Designing an antibody Fv against a salmonid chemokine domain

A loop lysine, lying against the second hypervariable loop of VL, marked the basic site examined here. It belonged to the target, a chemokine interleukin-8-like domain-containing protein from Salmoninae.

Target sequence, possibly one domain of the protein: MKCVIKCYSFCLLFLTAFLMHRRQRCLCLKTRDRVNSSNIVQSTVHQRSAMCDHVEIVVKLKIPSKHICLNPDSKMGRRIQTKWNLKN

Starting Fv: VH: QVQLVESGGGVVQPGRSLRLSCAASGFTFSDYYMHWVRQAPGKGLEWVALIDSGGSKKYYADSVKGRFTISRDNSKNTVYLQVNTLRAEDTALYYCARDREPGSRYTGTQFDYWGQGTLVTVSS VL: QSVLTQPPSVSAAPGQMVTISCSGSSSNIGYGWFSWYQHLPGTAPKLLIYDDNDRPSGIPDRFSGSKSGTSVTLGITGLQTGDEADYYCGTEGSSDTVFVFGGGTKLTVL

Here is the predicted structure of the unmutated complex.
Amino acid sequence: MKCVIKCYSFCLLFLTAFLMHRRQRCLCLKTRDRVNSSNIVQSTVHQRSAMCDHVEIVVKLKIPSKHICLNPDSKMGRRIQTKWNLKN
Amino acid sequence: QVQLVESGGGVVQPGRSLRLSCAASGFTFSDYYMHWVRQAPGKGLEWVALIDSGGSKKYYADSVKGRFTISRDNSKNTVYLQVNTLRAEDTALYYCARDREPGSRYTGTQFDYWGQGTLVTVSS
Amino acid sequence: QSVLTQPPSVSAAPGQMVTISCSGSSSNIGYGWFSWYQHLPGTAPKLLIYDDNDRPSGIPDRFSGSKSGTSVTLGITGLQTGDEADYYCGTEGSSDTVFVFGGGTKLTVL
Repeated sequence: MKCVIKCYSFCLLFLTAFLMHRRQRCLCLKTRDRVNSSNIVQSTVHQRSAMCDHVEIVVKLKIPSKHICLNPDSKMGRRIQTKWNLKN
Repeated sequence: QVQLVESGGGVVQPGRSLRLSCAASGFTFSDYYMHWVRQAPGKGLEWVALIDSGGSKKYYADSVKGRFTISRDNSKNTVYLQVNTLRAEDTALYYCARDREPGSRYTGTQFDYWGQGTLVTVSS
Repeated sequence: QSVLTQPPSVSAAPGQMVTISCSGSSSNIGYGWFSWYQHLPGTAPKLLIYDDNDRPSGIPDRFSGSKSGTSVTLGITGLQTGDEADYYCGTEGSSDTVFVFGGGTKLTVL
């Protein structure tokens, strides 16, 4: 009985640490509040999940061809989320 | 240790061509976007060109479009700048620079490592 | 095309603080992150600040960056004679221009 209880406590601690570590697997390290909208070729909204506890918005730029992260709480970020949610 | 070494500069007459090279070491070259930046005598820094990691996407400043061609050979860890139809205003020290954040970090453009430059002088 | 505006020069005594401004307009520039470069005579430029206010490893915290709107500022505290250099801001340009530098600021330490 003592061994089983101690194993559950350690499992909970490891699960908690594992979940904390998973939150560090977000795509975005830093976000930008806006970009030139004519330079956006694709937007993707990643909802909260076990991997990341907040919304992430990734846009692909035309020039240069690269991805960047938008702030979900910015004016542009909120507009993109509204449009995304209507389509998906 | 990250190292970038430019070469191929020299004194040339207007209308002639040069091929600049930048040899890279100390990092996984094929993962990085590479840039050329130049500085004319007594002037500030001017961005010239960008090539993506695979070499398929190339971008140029308006001042050099149609005359300069950026390229790379990932097997030789080298980026090139073919500078054609040279003009006096192309006289500058040409730097090779690495873009800091390729891949999944999704950050802005910045030049975290630079070479010492190769000098191009266009004079008659 | 629009250019990032920097003062041509600034100066201060050793141990003091300076700020260097860099500004553009929202119609031309200001949607991207800013970076700052130190260019000591005879050397390659060096990245001081990226993503508006982050420092690369090896850059002391007496160098700082901040952003308000389309204007950014480089702060240098505890000035040393070795800080005498040209300083450039830069950011992503418009959709037709990948990157632009400011005109540069010469810092003199008196």

Every structure and outcome below was computed, and none was measured in an experiment. Numbering is sequential along each chain. Binder residues carry VH or VL, and all others are the target's.

At the start, VL Asp51, Asn53 and Asp54 surrounded that lysine, target Lys30. VL Glu92 paired with Arg32, and VL Tyr31 lay against Arg34, Val35 and Asn36. VH covered the loop around Pro64 and the strand that followed it.

Step 1. The binder with VL Asp51Glu was predicted to bind far more avidly than the starting Fv, and it became the working design. Both acids lay against Lys30 and made a backbone hydrogen bond with it, so the local contacts did not explain the gain. Elsewhere, Lys66 acquired packing from VH Tyr33 and a salt bridge to VH Asp99, which may have contributed.

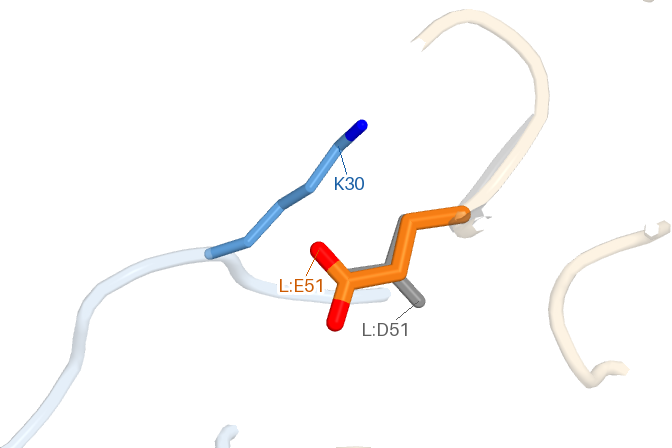
VL Asp51Glu beside target Lys30, with the old side chain gray, the new one orange and the target blue. The close-ups each come from a single predicted structure, whose polar contacts are dashed; the discussion ignores those that don't recur across predictions.

Step 2. The mutant carrying VH Arg100Lys, VL Tyr31Ser and VL Glu92Asp looked like a long step backward in the prediction. VH Arg100 had made no lasting target contact, whereas VL Tyr31 had covered Arg34 through Asn36 and VL Glu92 had paired with Arg32. The variant could not be placed reliably on the target, leaving the cause unresolved.

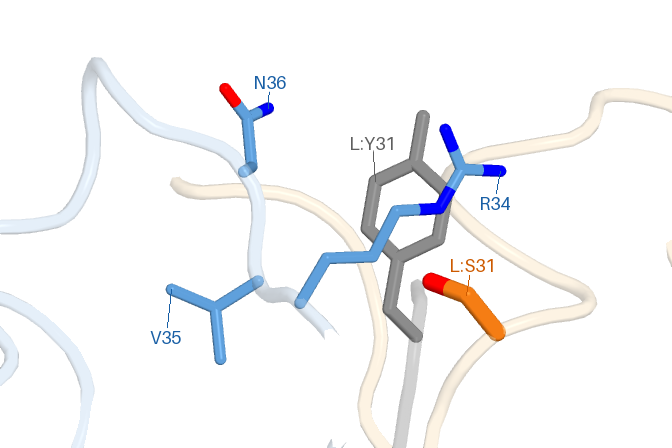
VL Tyr31Ser with target Arg34, Val35 and Asn36.

Step 3. With VH Thr107Ser, VH Gln110Ala and VL Glu92Asp in place, predicted engagement improved, and all three were carried forward. VH Ser107 made a backbone hydrogen bond with Lys66, which the threonine had only grazed. VL Asp92 kept the Arg32 salt bridge, and VH position 110 still had no steady contact. VH Ser104 gained a hydrogen bond to Lys66, and VH Tyr106 paired its backbone with that of His67, while the Lys66 contacts from step 1 and the packing of VH Arg105 on Leu29 disappeared. CDR-H3 may have fitted the target strand better, although no single substitution could be credited.

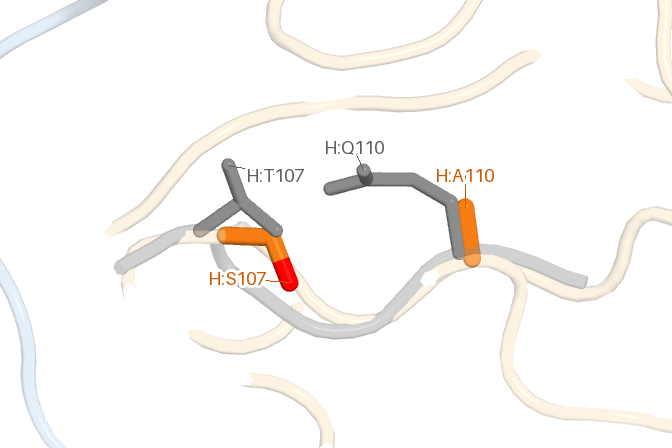
VH Thr107Ser and VH Gln110Ala, with no target residue near enough to draw.

Step 4. The binder with VL Tyr31Phe, VL Asp54Lys and VL Asp92Ser was expected to bind far less avidly than the working design. No dependable complex emerged. The aspartates had paired with Lys30 and Arg32, so reversing one charge and removing the other plausibly spoiled the match to this basic loop.

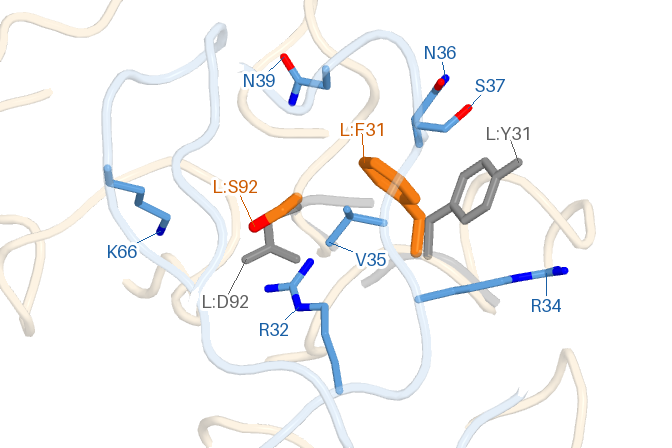
VL Tyr31Phe and VL Asp92Ser laid onto the earlier pose, near target Arg32, Arg34, Asn36 and Lys66.

Step 5. The VL Asp92Asn mutant was a large predicted setback. Asparagine resembles aspartate in size but lacks its charge, and the Arg32 salt bridge vanished. VL Lys67 now lay near the like-charged Arg32, and the CDR-H3 hydrogen bonds from step 3 were lost. New bonds from VH Asp99 to Lys66 and from VL Gly32 to Arg32 did not compensate. This isolated substitution suggested that the negative charge itself mattered.

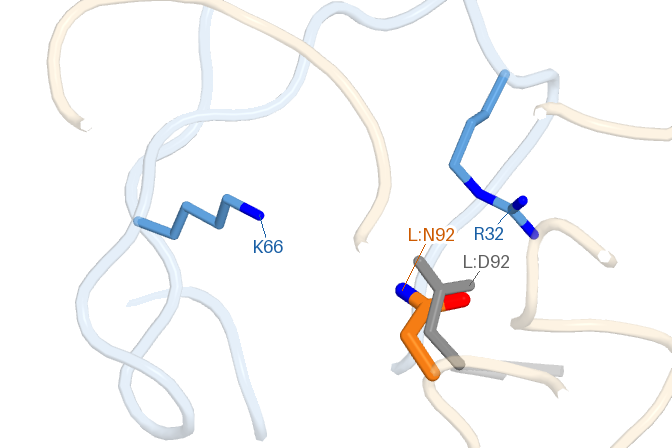
VL Asp92Asn with target Arg32 and Lys66.

Step 6. With VH Thr109Arg in place, modelled engagement was far worse. The threonine had hydrogen-bonded to Lys66, whereas the arginine found no stable partner. The binder shifted, and despite new contacts in VL, it lost those of VH Tyr33 with Ser65, VH Leu50 with Pro64 and VH Tyr59 with Ile63. A long cation was probably hard to accommodate beside a lysine.

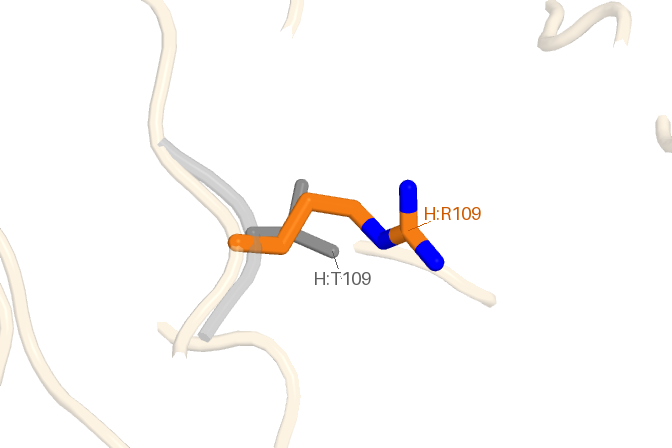
VH Thr109Arg, with the old binder laid onto the new pose and no target residue near enough to draw.

Step 7. The binder with VH Tyr59Gln, VL Asp54Glu and VL Val98Leu was predicted to bind much less avidly, and its position on the target was uncertain. VH Tyr59 and VL Val98 had both rested on Pro64, while VL Asp54 had paired with Lys30. Aromatic rings pack well against proline, so losing the tyrosine was one possible cause.

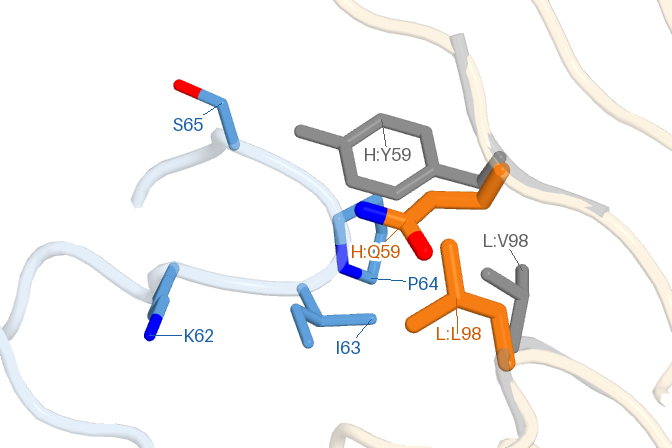
VH Tyr59Gln and VL Val98Leu laid onto the earlier pose, beside target Lys62 through Ser65.

Step 8. The mutant combining VH Ser107Thr, VL Glu51Asp and VL Asp54Glu looked much poorer in the model. Both acids kept their Lys30 contacts, but VH Thr107 only brushed Leu29 and Lys66, and the hydrogen bonds to Lys66 from VH positions 104 and 107 were lost. Undoing the substitution from step 1 probably also cost something.

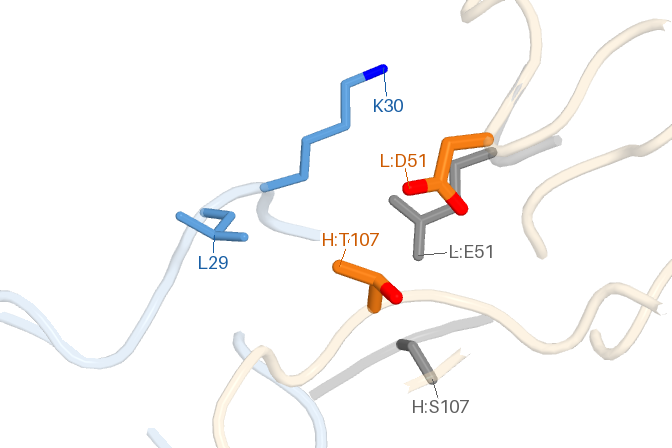
VH Ser107Thr and VL Glu51Asp with target Leu29 and Lys30.

Step 9. With VH Arg105Thr, VL Gly32Phe and VL Asp92Ser in place, predicted engagement fell sharply, and no trustworthy arrangement was found. The first two positions had only skimmed His67 and Arg32, respectively. Removing the acid that paired with Arg32 was a likely cause, given step 5, although the bulky phenylalanine may have added strain.

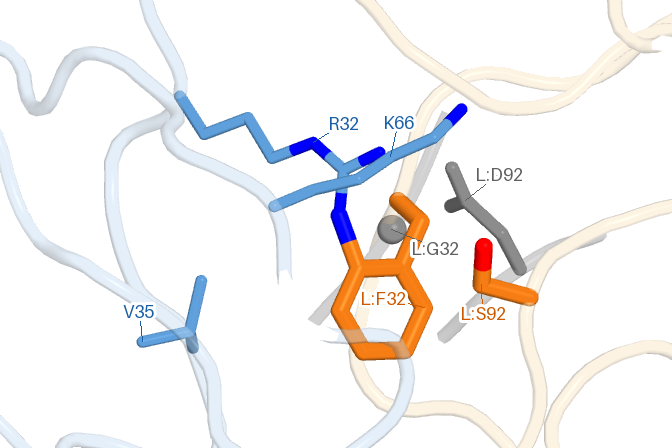
VL Gly32Phe and VL Asp92Ser with target Arg32, Val35 and Lys66.

Step 10. The binder with VL Asp54Glu was expected to bind less avidly than the working design. The salt bridge to Lys30 survived, so the contacts offered no explanation. The shorter aspartate may simply have held its charge in a better position.

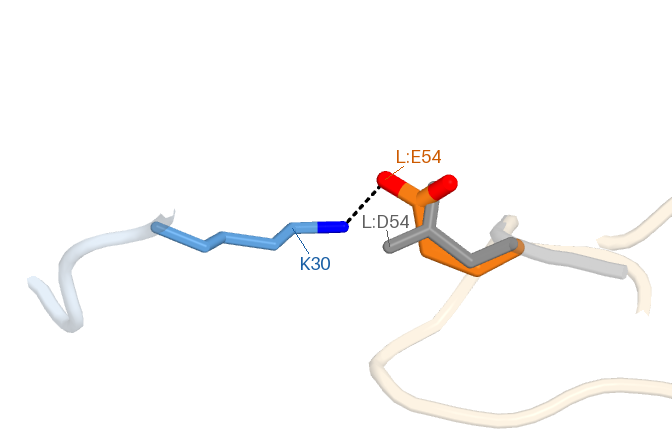
VL Asp54Glu with target Lys30.

Step 11. The mutant with VL Gly30Glu, VL Gly32Ser and VL Asp92Pro appeared far worse in the prediction. Where the glycines had made only glancing contact, VL Glu30 formed a salt bridge with Arg34, and both new CDR-L1 residues made backbone hydrogen bonds with Arg32. However, VL Pro92 gave up the Arg32 salt bridge, VL Lys67 approached that arginine, and Lys66 exchanged VH Ser104 and Ser107 for VH Tyr33 and Asp99. The resemblance to step 5 suggested that an acid elsewhere could not replace the one removed.

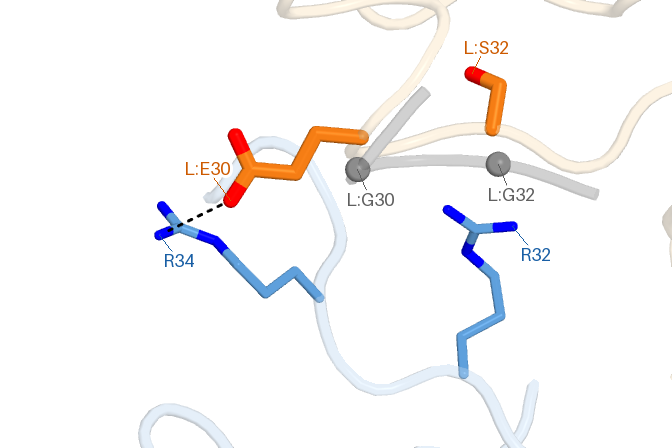
VL Gly30Glu and VL Gly32Ser with target Arg32 and Arg34.

Step 12. With VH Tyr106Leu, VH Thr109His and VL Gly30Asp in place, computed engagement was much weaker and the complex was ill defined. VH Tyr106 had spread across Leu27, Val58, His67 and Cys69, a largely nonpolar patch that leucine might cover less fully. VH Thr109 had bonded to Lys66 and VL Gly30 had grazed Arg34, so the blame could not be assigned.

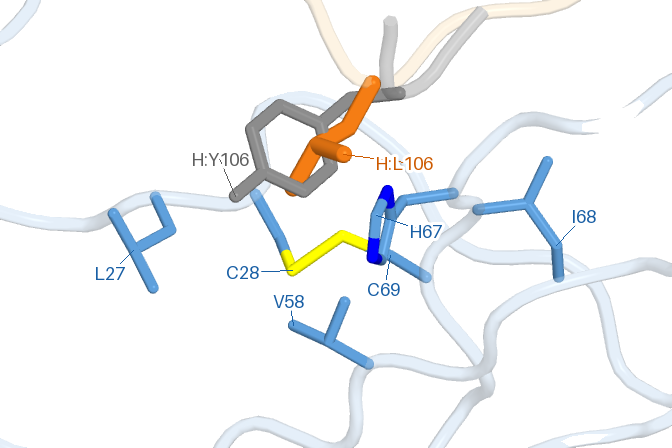
VH Tyr106Leu with target Leu27, Cys28, Val58 and His67 through Cys69.

Step 13. The binder with VH Leu50Met, VL Tyr31Met and VL Gly32Glu was predicted to bind far less avidly. VH Met50 still lay on Pro64, and VL Glu32 added a salt bridge to Arg32. VL Met31, however, touched only Arg34, giving up Val35, Asn36 and a backbone hydrogen bond with Arg32, while VH Ser104 lost its bond to Lys66. These losses may have outweighed the new ion pair.

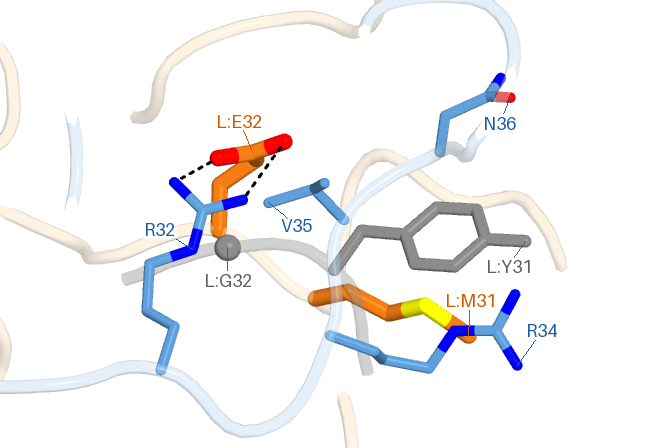
VL Tyr31Met and VL Gly32Glu with target Arg32 and Arg34 through Asn36.

Step 14. The mutant bearing VH Leu50Ile, VH Tyr59Leu and VH Arg105Tyr was a large step backward in the model, with no credible placement. VH Arg105 had scarcely reached His67, but the other two residues had supported Pro64, and VH Tyr59 had also hydrogen-bonded to the Ser65 backbone. A leucine side chain cannot make such a bond, so a poorer fit to this loop was a reasonable inference.

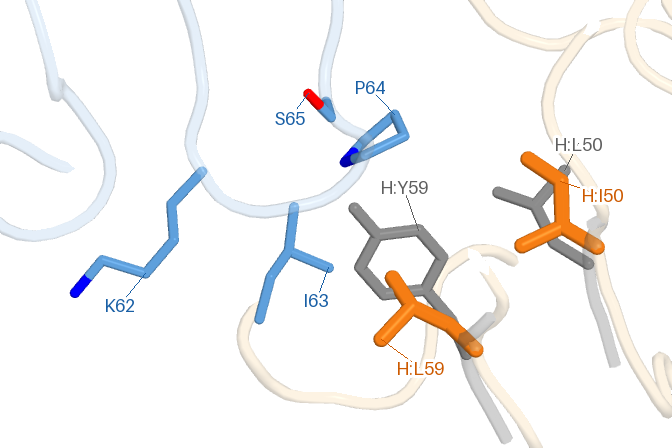
VH Tyr59Leu and VH Leu50Ile with target Lys62 through Ser65.

Step 15. With VH Tyr33His, VL Tyr31Phe and VL Asp54Glu in place, the target was predicted to be engaged far less well, and the new contacts could not be established. The shorter histidine may have missed the Ser65 backbone that VH Tyr33 had bonded, and phenylalanine removed a hydroxyl from the ring lying against Arg34 through Asn36. VL Asp54Glu had already been unfavorable alone.

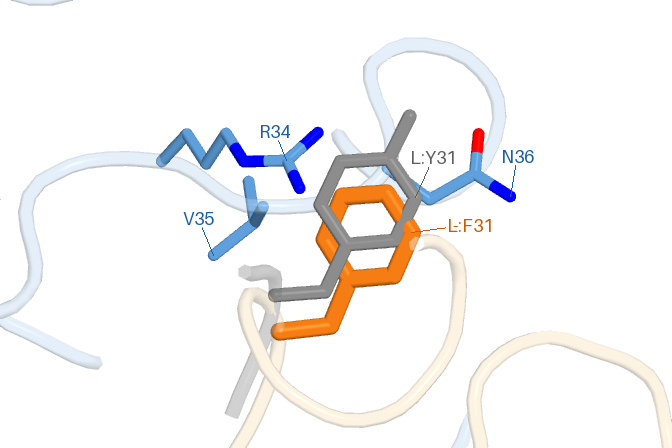
VL Tyr31Phe with target Arg34, Val35 and Asn36.

Step 16. The binder with VL Tyr31Ser, VL Phe34Val and VL Asn53Asp was expected to bind more avidly, and it became the working design. VL Ser31 replaced ring packing on Arg34 and Asn36 with hydrogen bonds, while retaining contact with Arg32 and Val35. VL Asp53 turned a hydrogen bond to Lys30 into a salt bridge, and VL position 34 had no lasting contact before or after. VL Ser27 and VL Ser95 also gained contacts with Asn36 and Asn39, respectively. Better polar matching probably helped, but the credit belonged to the set, especially as the same serine had fared poorly in different company in step 2.

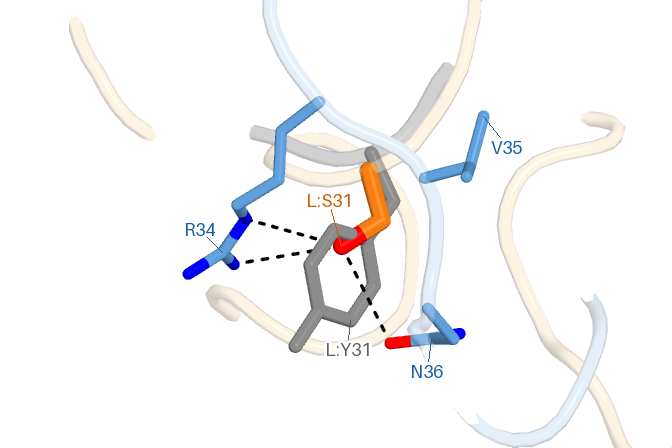
VL Tyr31Ser with target Arg34, Val35 and Asn36.

Step 17. The mutant with VH Tyr106Asn, VL Gly32Leu and VL Asp92Glu looked far poorer in the prediction and gave no reliable complex. Glutamate at VL position 92 had paired with Arg32 in earlier designs, so suspicion fell more on the other substitutions. A small, polar asparagine was unlikely to cover the patch beneath VH Tyr106, and leucine might have crowded Arg32 and Arg34.

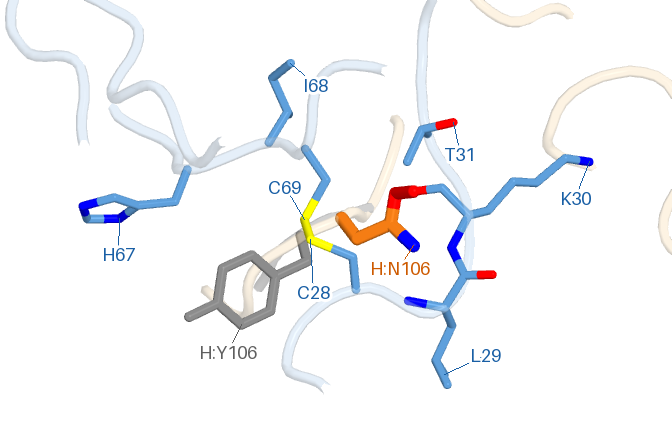
VH Tyr106Asn with target Cys28 through Thr31 and His67 through Cys69.

The working design from step 16 was the best overall and was predicted to bind far better than the start, with a confidently modelled interface. It carried Thr107Ser and Gln110Ala in VH, and Tyr31Ser, Phe34Val, Asp51Glu, Asn53Asp and Glu92Asp in VL.

Final Fv: VH: QVQLVESGGGVVQPGRSLRLSCAASGFTFSDYYMHWVRQAPGKGLEWVALIDSGGSKKYYADSVKGRFTISRDNSKNTVYLQVNTLRAEDTALYYCARDREPGSRYSGTAFDYWGQGTLVTVSS VL: QSVLTQPPSVSAAPGQMVTISCSGSSSNIGSGWVSWYQHLPGTAPKLLIYEDDDRPSGIPDRFSGSKSGTSVTLGITGLQTGDEADYYCGTDGSSDTVFVFGGGTKLTVL

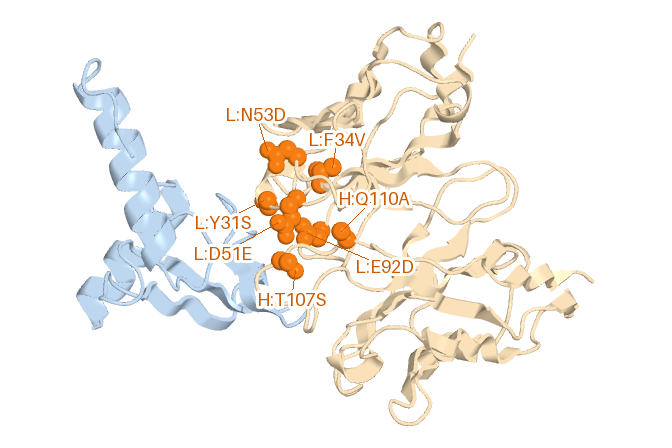
The final complex, with the target pale blue, the binder pale orange and the side chains that differ from the start as orange spheres.

The predictions favored precisely placed acids against the target's basic loop: VL Glu51, Asp53 and Asp54 around target Lys30, and VL Asp92 against Arg32. Length mattered as well as charge, since single substitutions favored glutamate at VL position 51 but aspartate at VL position 54. Nearby, VL Trp33 supplied a broad ring against Lys30 through Arg32, and the small, polar VL Ser31 suited Arg34 and Asn36 in its final setting.

Across the rest of the site, the favored design kept VH Tyr106 on the patch around Leu27 and Val58, with VH Ser104 and VH Ser107 bonded to Lys66. VH Leu50, VH Tyr59 and VL Val98 provided nonpolar surfaces for Pro64, while VH Tyr33 and VH Tyr59 bonded to the Ser65 backbone. The predictions argued against neutralizing VL position 92, lengthening VL Asp54 or placing arginine at VH position 109. Replacing the interface tyrosines of VH also appeared unfavorable, although that evidence came only from combined substitutions.